# Side-chain substitutions in a minibinder against an iron-sulfur cluster assembly accessory protein

The target was the iron-sulfur cluster assembly accessory protein of Liberibacter africanus.

Target sequence: MPMIKITDAAAMQIKHILESNSDKKALRIAINGGGCSGFSYKFDLESERYDDDVVFEKDGAQIFIDKKSLPYLINSEVDFVDNFLSKSFQIRNPNAKSNCGCGTSFSI

Starting minibinder sequence: SFAERLFARLGVTREEFYELAERAKRRNPELAEYISEAVEVFAPMLQLPDDDPDELHELVYRNMSRFIAMLRANQ

The predicted pose of the binder on its target:
């Protein structure tokens, strides 16, 4: 029932990436854009939590989201997809009216 | 401020919002952790500046309105 859901696959992948990046402690999810082309998700490895971050955790995996990005992401699910065609984090976002075919961009 | 306009539009005061949340938690122990987490998520959004895009402000309004409706249903 969390405000941001993290799948088991996403949690495992975050921990895997952080094992290879010992100076980093979390995945940062942020929203880029606005204007004509819409919004996109940005994923970074983060070494520091800031005062305006909210932390979401599953099985020891941490995600940081800043207060300006949070409204776009409420009730979203963070997943990691690894199949023949794709190996990427994906956001299932109920706030999005439309998404691009690759799932990295959206409009509200 | 954005927060003042937001609460006016939501039809509740800031004090009433927190009272609704606390009462829903007391009446529904199974929801208490969820309600507490949701309040923690919304609290920093109340500090968003007035000059942020209207789309962002509308999104905050929609999500808080749905949350308040849930709180009222669980009084």

All structures and outcomes described here were predicted, and none came from measurement.

## The helical binding face

The first variant changed binder Ala38 to Ile in helix 3, where the alanine rested against target Met3. Computationally, it bound less favorably than the starting design and was set aside. No reliable complex emerged, so contacts could not explain the loss, although the branched side chain may have been too large for the space beside Met3.

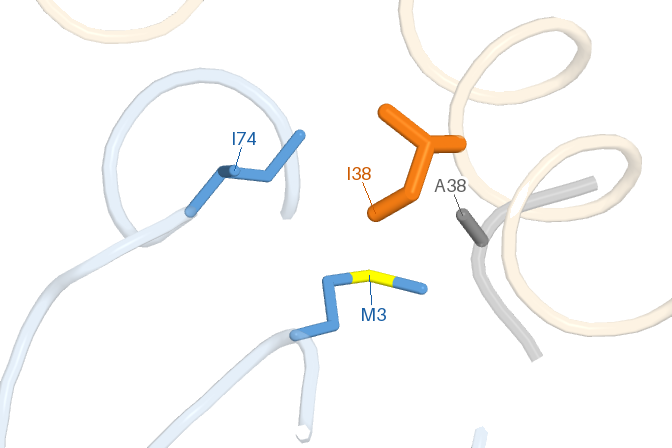
Binder Ala38 to Ile near target Met3 and Ile74, with the old side chain gray, the new one orange and target residues blue. Dashes in these pictures mark polar contacts in a single prediction; the text counts only contacts that most of the models share.

In binder helix 4, Glu55 to Ile was combined with Asn63 to Glu. The original residues touched target Ile108 and Ile74, respectively. With these substitutions, predicted affinity rose, and both were carried forward. Each new residue kept the same partner, while binder Asp52 and Leu56 gained packing against target Lys68. Isoleucine plausibly suited the nonpolar target Ile108 better than glutamate had, but neither substitution was tested alone.

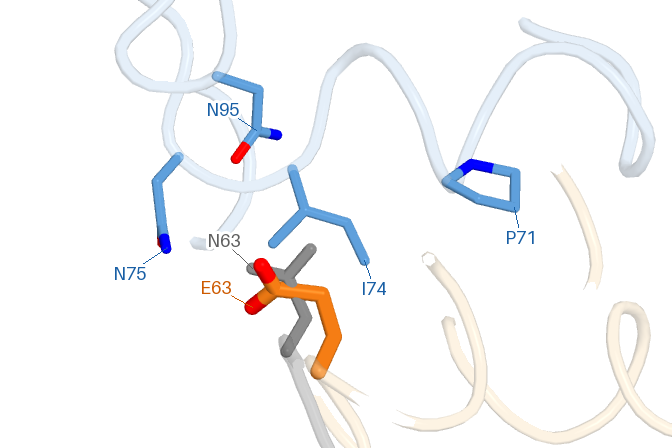
Binder Asn63 to Glu, with target Pro71, Ile74, Asn75 and Asn95.

Binder Leu59 to Tyr and Glu63 to Ala replaced a leucine lying against target Pro71, Tyr72 and Ile108 and a glutamate touching target Ile74. The prediction was that, should both be made, recognition of the target would deteriorate sharply. The variant could not be placed with confidence. Crowding by tyrosine or lost packing at position 63 might have been responsible.

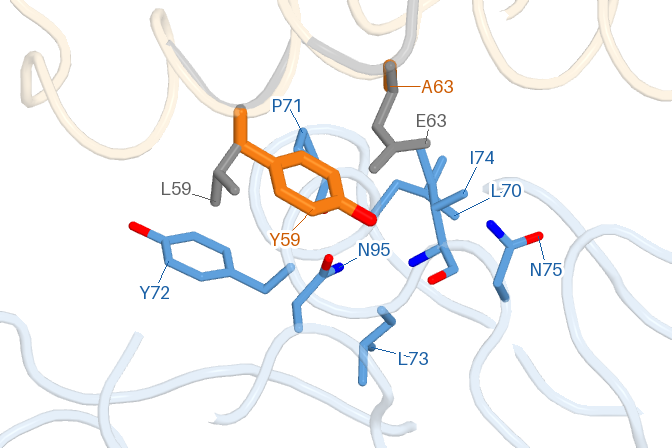
Binder Leu59 to Tyr and Glu63 to Ala, laid onto the earlier design's pose, near target Pro71, Tyr72, Ile74 and Asn95.

## Helix 3 and its neighbors

Binder Glu40 to Met was paired with Met45 to Trp. The glutamate only grazed target Val54, whereas Met45 nestled against target Leu70, Pro71 and Ile74. In modelled binding, this entry was a large regression from the best design so far. Met40 found no lasting partner. Trp45 kept the methionine's contacts and added packing and a hydrogen bond to the backbone of target Lys67. However, binder Tyr34 and Ala38 lost target Met3, and binder Val41 lost target Phe56, suggesting that the bulky ring displaced the helix.

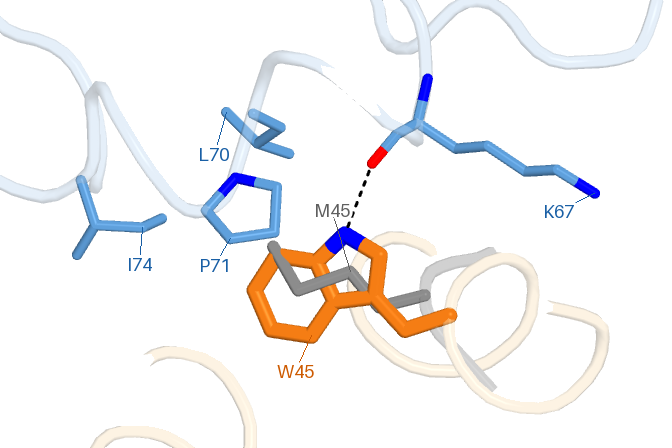
Binder Met45 to Trp, with target Lys67, Leu70, Pro71 and Ile74.

Binder Pro44 to Val replaced a residue that scarcely reached target Val54 and Lys67. Judged against the best design so far, the variant's predicted hold was firmer, and it was retained. Val44 packed against both residues and target Leu70. Binder Tyr34 gained target Pro2, and binder Glu37 gained packing and a hydrogen bond to the backbone of target Met3. Binder Phe42 and Asp52 stopped packing against target Ile74 and Lys68, respectively. Valine probably filled the site better, and removing proline may have regularized the helix.

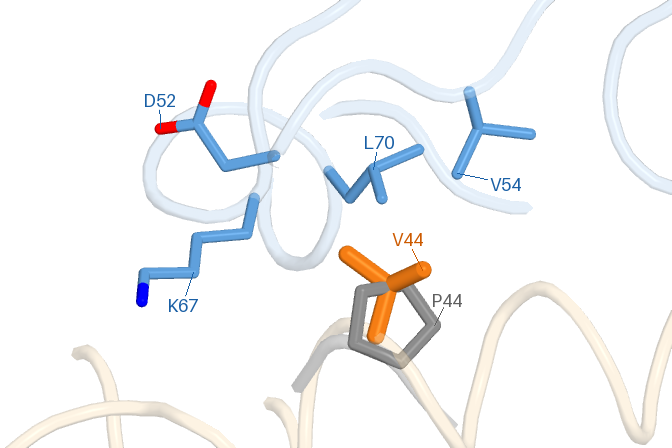
Binder Pro44 to Val, with target Asp52, Val54, Lys67 and Leu70.

The next variant combined binder Glu37 to Arg with Val60 to Tyr in helix 4. Glu37 bonded to the backbone of target Met3 and lay against target Met3 and Phe56, while Val60 touched target Pro71. Computationally, this binder bound far less favorably than the best design so far. No dependable binding arrangement was found. Both replacements were larger, and either could have disrupted the fit.

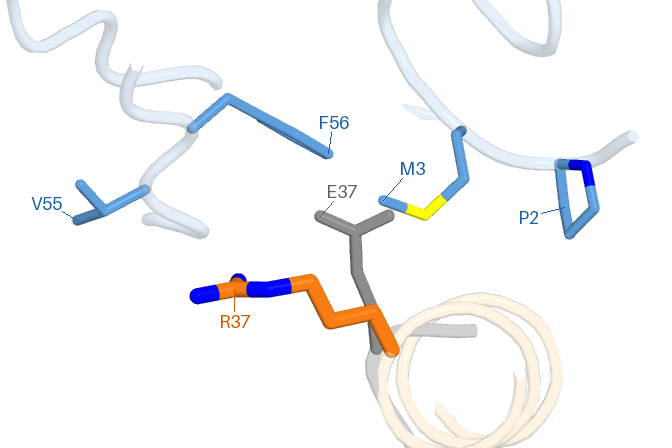
Binder Glu37 to Arg, with target Pro2, Met3, Val55 and Phe56.

Binder Glu37 to Ala trimmed the same side chain that engaged target Met3 and Phe56. With this substitution, computed affinity fell. Ala37 made no persistent target contact, and binder Val44 lost target Leu70. Alanine was apparently too short to supply the glutamate's packing, and its side chain could not hydrogen-bond.

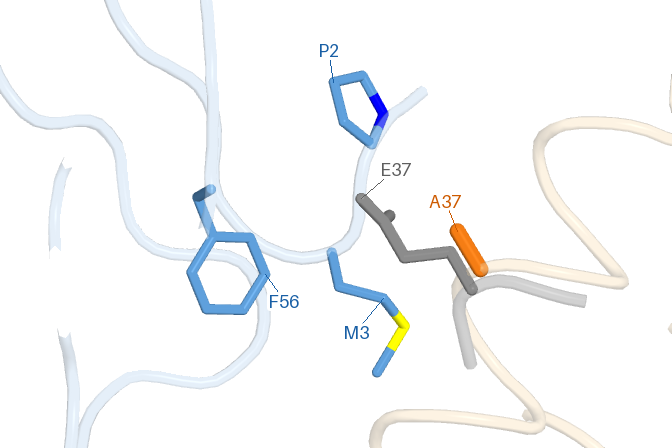
Binder Glu37 to Ala, with target Pro2, Met3 and Phe56.

## Helix 4 over target Pro71 and Tyr72

Binder Leu56 to Phe altered a residue seated on target Pro71 and Tyr72. Should this substitution be made, the prediction indicated, recognition would deteriorate greatly. Phe56 kept Tyr72 but no longer touched Pro71. The larger, rigid ring probably could not settle against both target residues as leucine had.

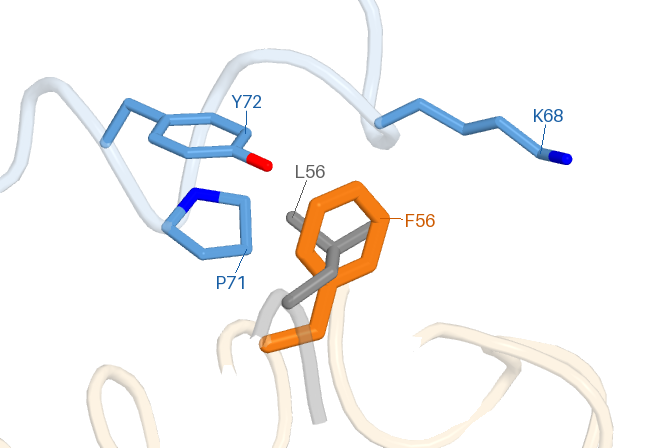
Binder Leu56 to Phe, with target Lys68, Pro71 and Tyr72.

Binder Leu56 to Ile, at the same site over target Pro71 and Tyr72, came with Arg66 to Phe, where the arginine only brushed target Asn75. The entry was a regression in predicted binding from the best design so far. Ile56 preserved both contacts, and Phe66 had no stable partner. The contacts did not clearly explain the decline, which could have come from either substitution.

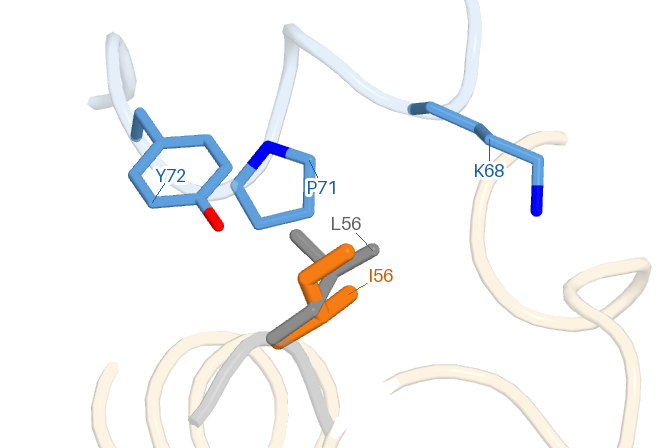
Binder Leu56 to Ile, with target Lys68, Pro71 and Tyr72.

Binder Val60 to Gln replaced a small nonpolar residue that touched target Pro71. Relative to the best design so far, the variant's modelled hold was much looser. Gln60 still reached Pro71, but binder Val44 lost target Leu70. A longer, polar side chain was probably costly to bury against the proline ring without a hydrogen-bond partner.

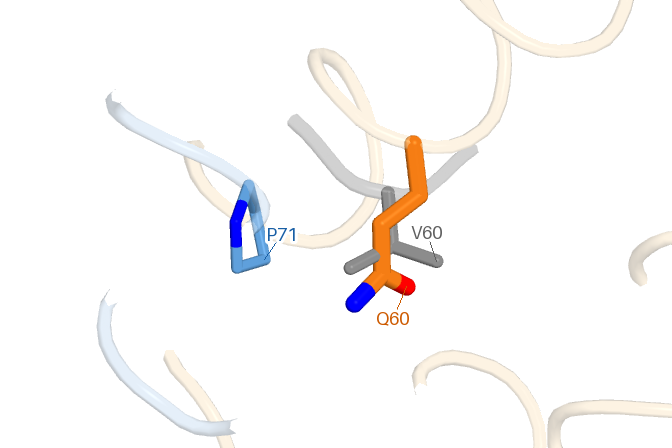
Binder Val60 to Gln beside target Pro71.

Binder Leu56 to Trp was tested with Glu63 to Ile. Leu56 lay on target Pro71 and Tyr72, while Glu63 touched target Ile74 and by this stage hydrogen-bonded to target Asn75. Computationally, the variant bound much less favorably than the best design so far. Trp56 packed against target Lys68, Pro71 and Tyr72, forming hydrogen bonds to the Lys68 backbone and to Tyr72. Ile63 kept only Ile74, and binder Glu37 lost its interactions with target Met3 and Phe56. The local gains seemed to be outweighed by losses elsewhere, though neither substitution could be singled out.

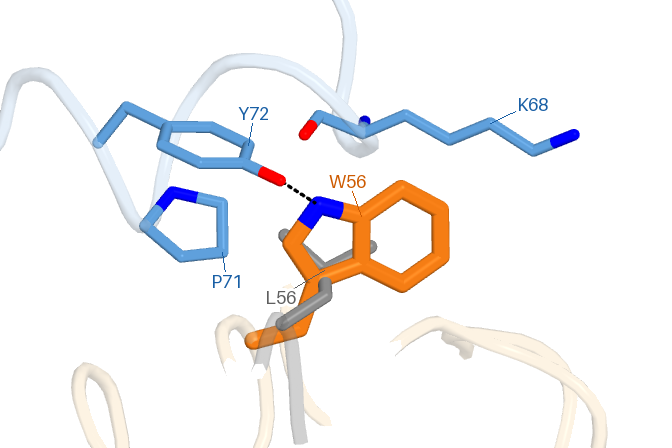
Binder Leu56 to Trp, with target Lys68, Pro71 and Tyr72.

## Position 63 together with helix 3

Binder Glu37 to Asp shortened the residue engaging target Met3 and Phe56, while Glu63 to Lys reversed the charge beside target Ile74 and Asn75. With this pair, predicted affinity fell. Asp37 had no consistent target contact, presumably for lack of reach. Lys63 kept Ile74 and hydrogen-bonded to target Asn95 instead of Asn75, and binder Val41 gained target Ile74. The loss at position 37 resembled that with alanine, but lysine may also have contributed.

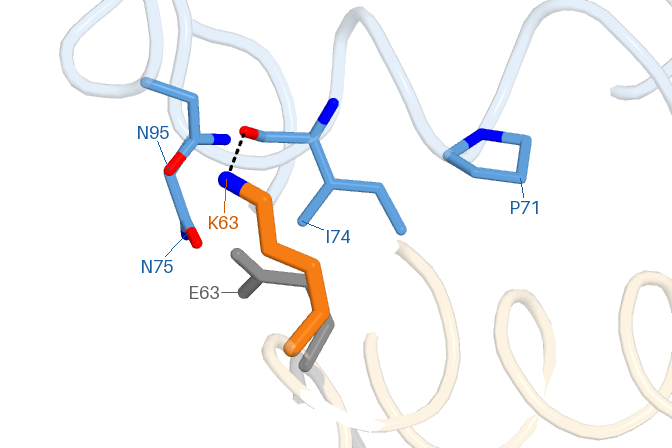
Binder Glu63 to Lys, with target Pro71, Ile74, Asn75 and Asn95.

Binder Val44 to Asp was combined with Glu63 to Tyr. The valine contacted target Val54, Lys67 and Leu70, and the glutamate contacted target Ile74 and Asn75. Should both be made, recognition was expected to deteriorate severely. No trustworthy complex was obtained. Placing a charge against nonpolar Val54 and Leu70 was a plausible penalty, although the effect of tyrosine could not be separated from it.

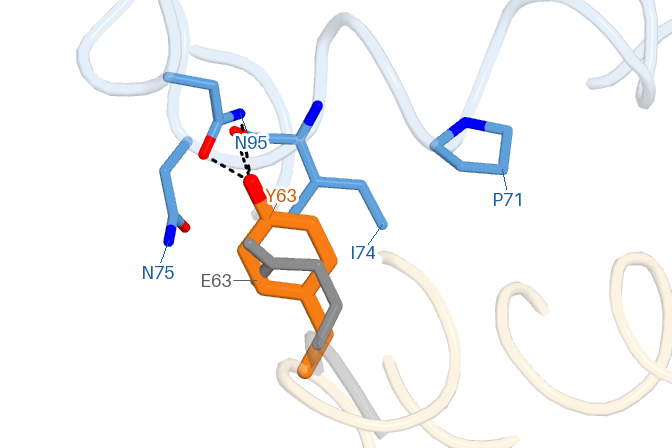
Binder Glu63 to Tyr, with target Pro71, Ile74, Asn75 and Asn95.

## The connecting loop and its flanking helices

Binder Pro49 to Asp changed a loop residue that leaned on target Lys68. Judged against the best design so far, the variant's computed hold was firmer, and the substitution was carried forward. Asp49 itself made no sustained contact, while binder Val44 gained target Asp52. The contacts offered little explanation, but a more adaptable loop or longer-range attraction to target Lys68 might have helped.

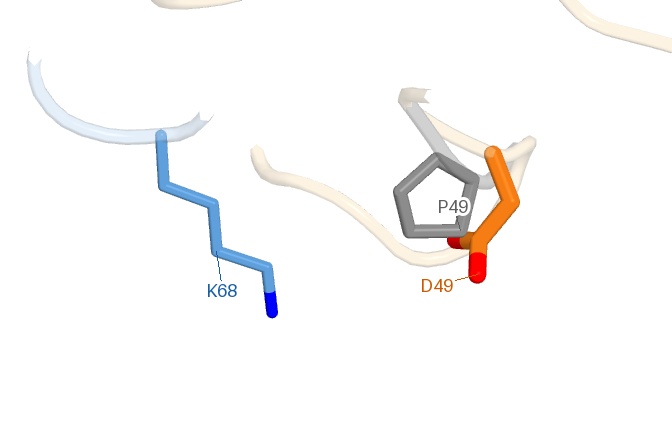
Binder Pro49 to Asp near target Lys68.

Binder Leu59 to Phe enlarged a helix 4 residue resting on target Pro71 and Tyr72. Computationally, it bound less favorably than the best design so far. Phe59 kept both partners and added target Ile108, so lost contacts were not the explanation. Together with the earlier tyrosine-containing variant, this suggested that aromatic rings fitted the site less well than leucine.

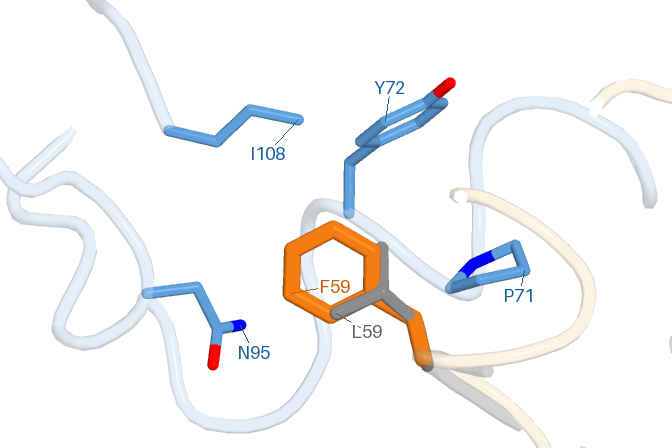
Binder Leu59 to Phe, with target Pro71, Tyr72, Asn95 and Ile108.

In binder helix 3, Glu37 to Val accompanied Gln47 to His. Glu37 engaged target Met3 and Phe56, and the Gln47 backbone hydrogen-bonded to target Lys67. With these substitutions, predicted affinity stayed about where it was, and neither was adopted. His47 preserved the backbone bond, while Val37 retained only packing against Met3. Since alanine and aspartate had lost that packing, it may have mattered more than the glutamate's hydrogen bond, unless histidine offset a loss.

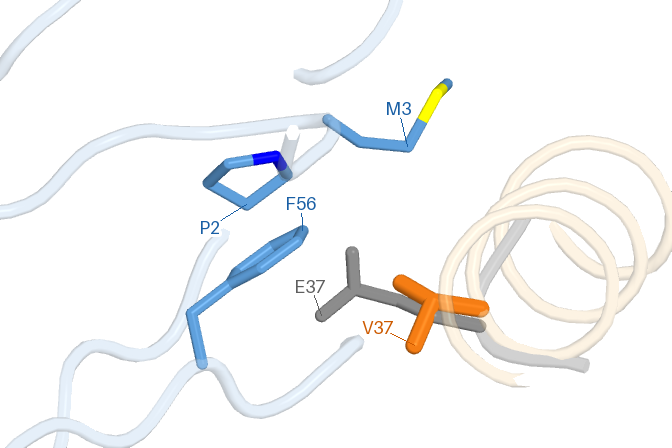
Binder Glu37 to Val, with target Pro2, Met3 and Phe56.

Binder Leu56 to Ala shortened a side chain then touching target Lys68, Pro71 and Tyr72. Should it be made, recognition was predicted to continue essentially unaltered, and leucine remained in place. Ala56 still contacted Pro71 and Tyr72, and binder Ile55 gained target Tyr72, perhaps compensating for the smaller side chain. The position appeared to tolerate lost bulk better than added bulk.

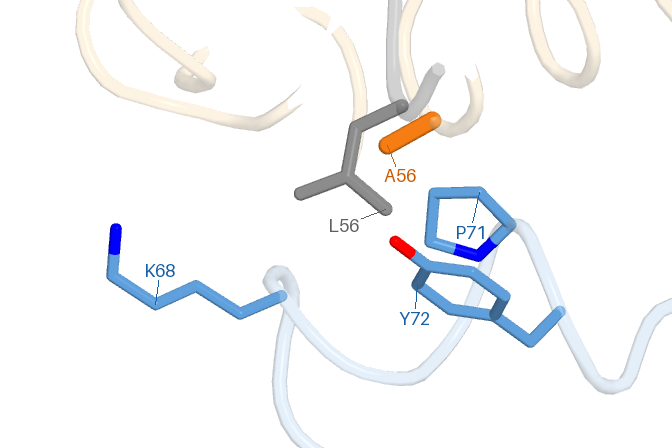
Binder Leu56 to Ala, with target Lys68, Pro71 and Tyr72.

## The whole interface

The best design overall carried Pro44 to Val, Pro49 to Asp, Glu55 to Ile and Asn63 to Glu. Its predicted binding was far better than that of the starting design, and its interface was modelled with confidence.

Final minibinder sequence: SFAERLFARLGVTREEFYELAERAKRRNPELAEYISEAVEVFAVMLQLDDDDPDILHELVYREMSRFIAMLRANQ

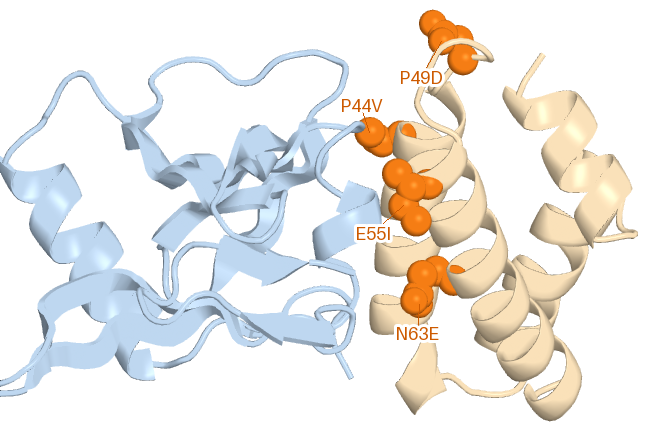
The final complex, with the target pale blue, the binder pale orange and side chains that differ from the start as orange spheres.

The predictions favored a largely nonpolar face of modestly sized side chains. On binder helix 3, Tyr34, Ala38, Val41 and Phe42 gathered around target Met3, and position 37 did best with a residue able to pack there too, such as glutamate or possibly valine. Binder Val44 and Met45 together covered target Val54, Leu70, Pro71 and Ile74. In the binder loop, aspartate was preferred to proline at position 49, and Asp52 formed a salt bridge with target Lys68.

On binder helix 4, the predictions favored leucine or alanine at 56, leucine at 59 and valine at 60, over the patch formed by target Pro71 and Tyr72. Binder Ile55, against target Ile108, and binder Glu63, beside target Ile74 and Asn75, were favored as a pair.

Single substitutions argued against isoleucine at binder position 38, alanine at 37, phenylalanine at 56 or 59, and glutamine at 60. Paired substitutions cast less certain doubt on aspartate at 37 or 44 and tryptophan at 45 or 56. Every variant that introduced phenylalanine, tyrosine or tryptophan was predicted to bind worse, even when the new ring added contacts of its own.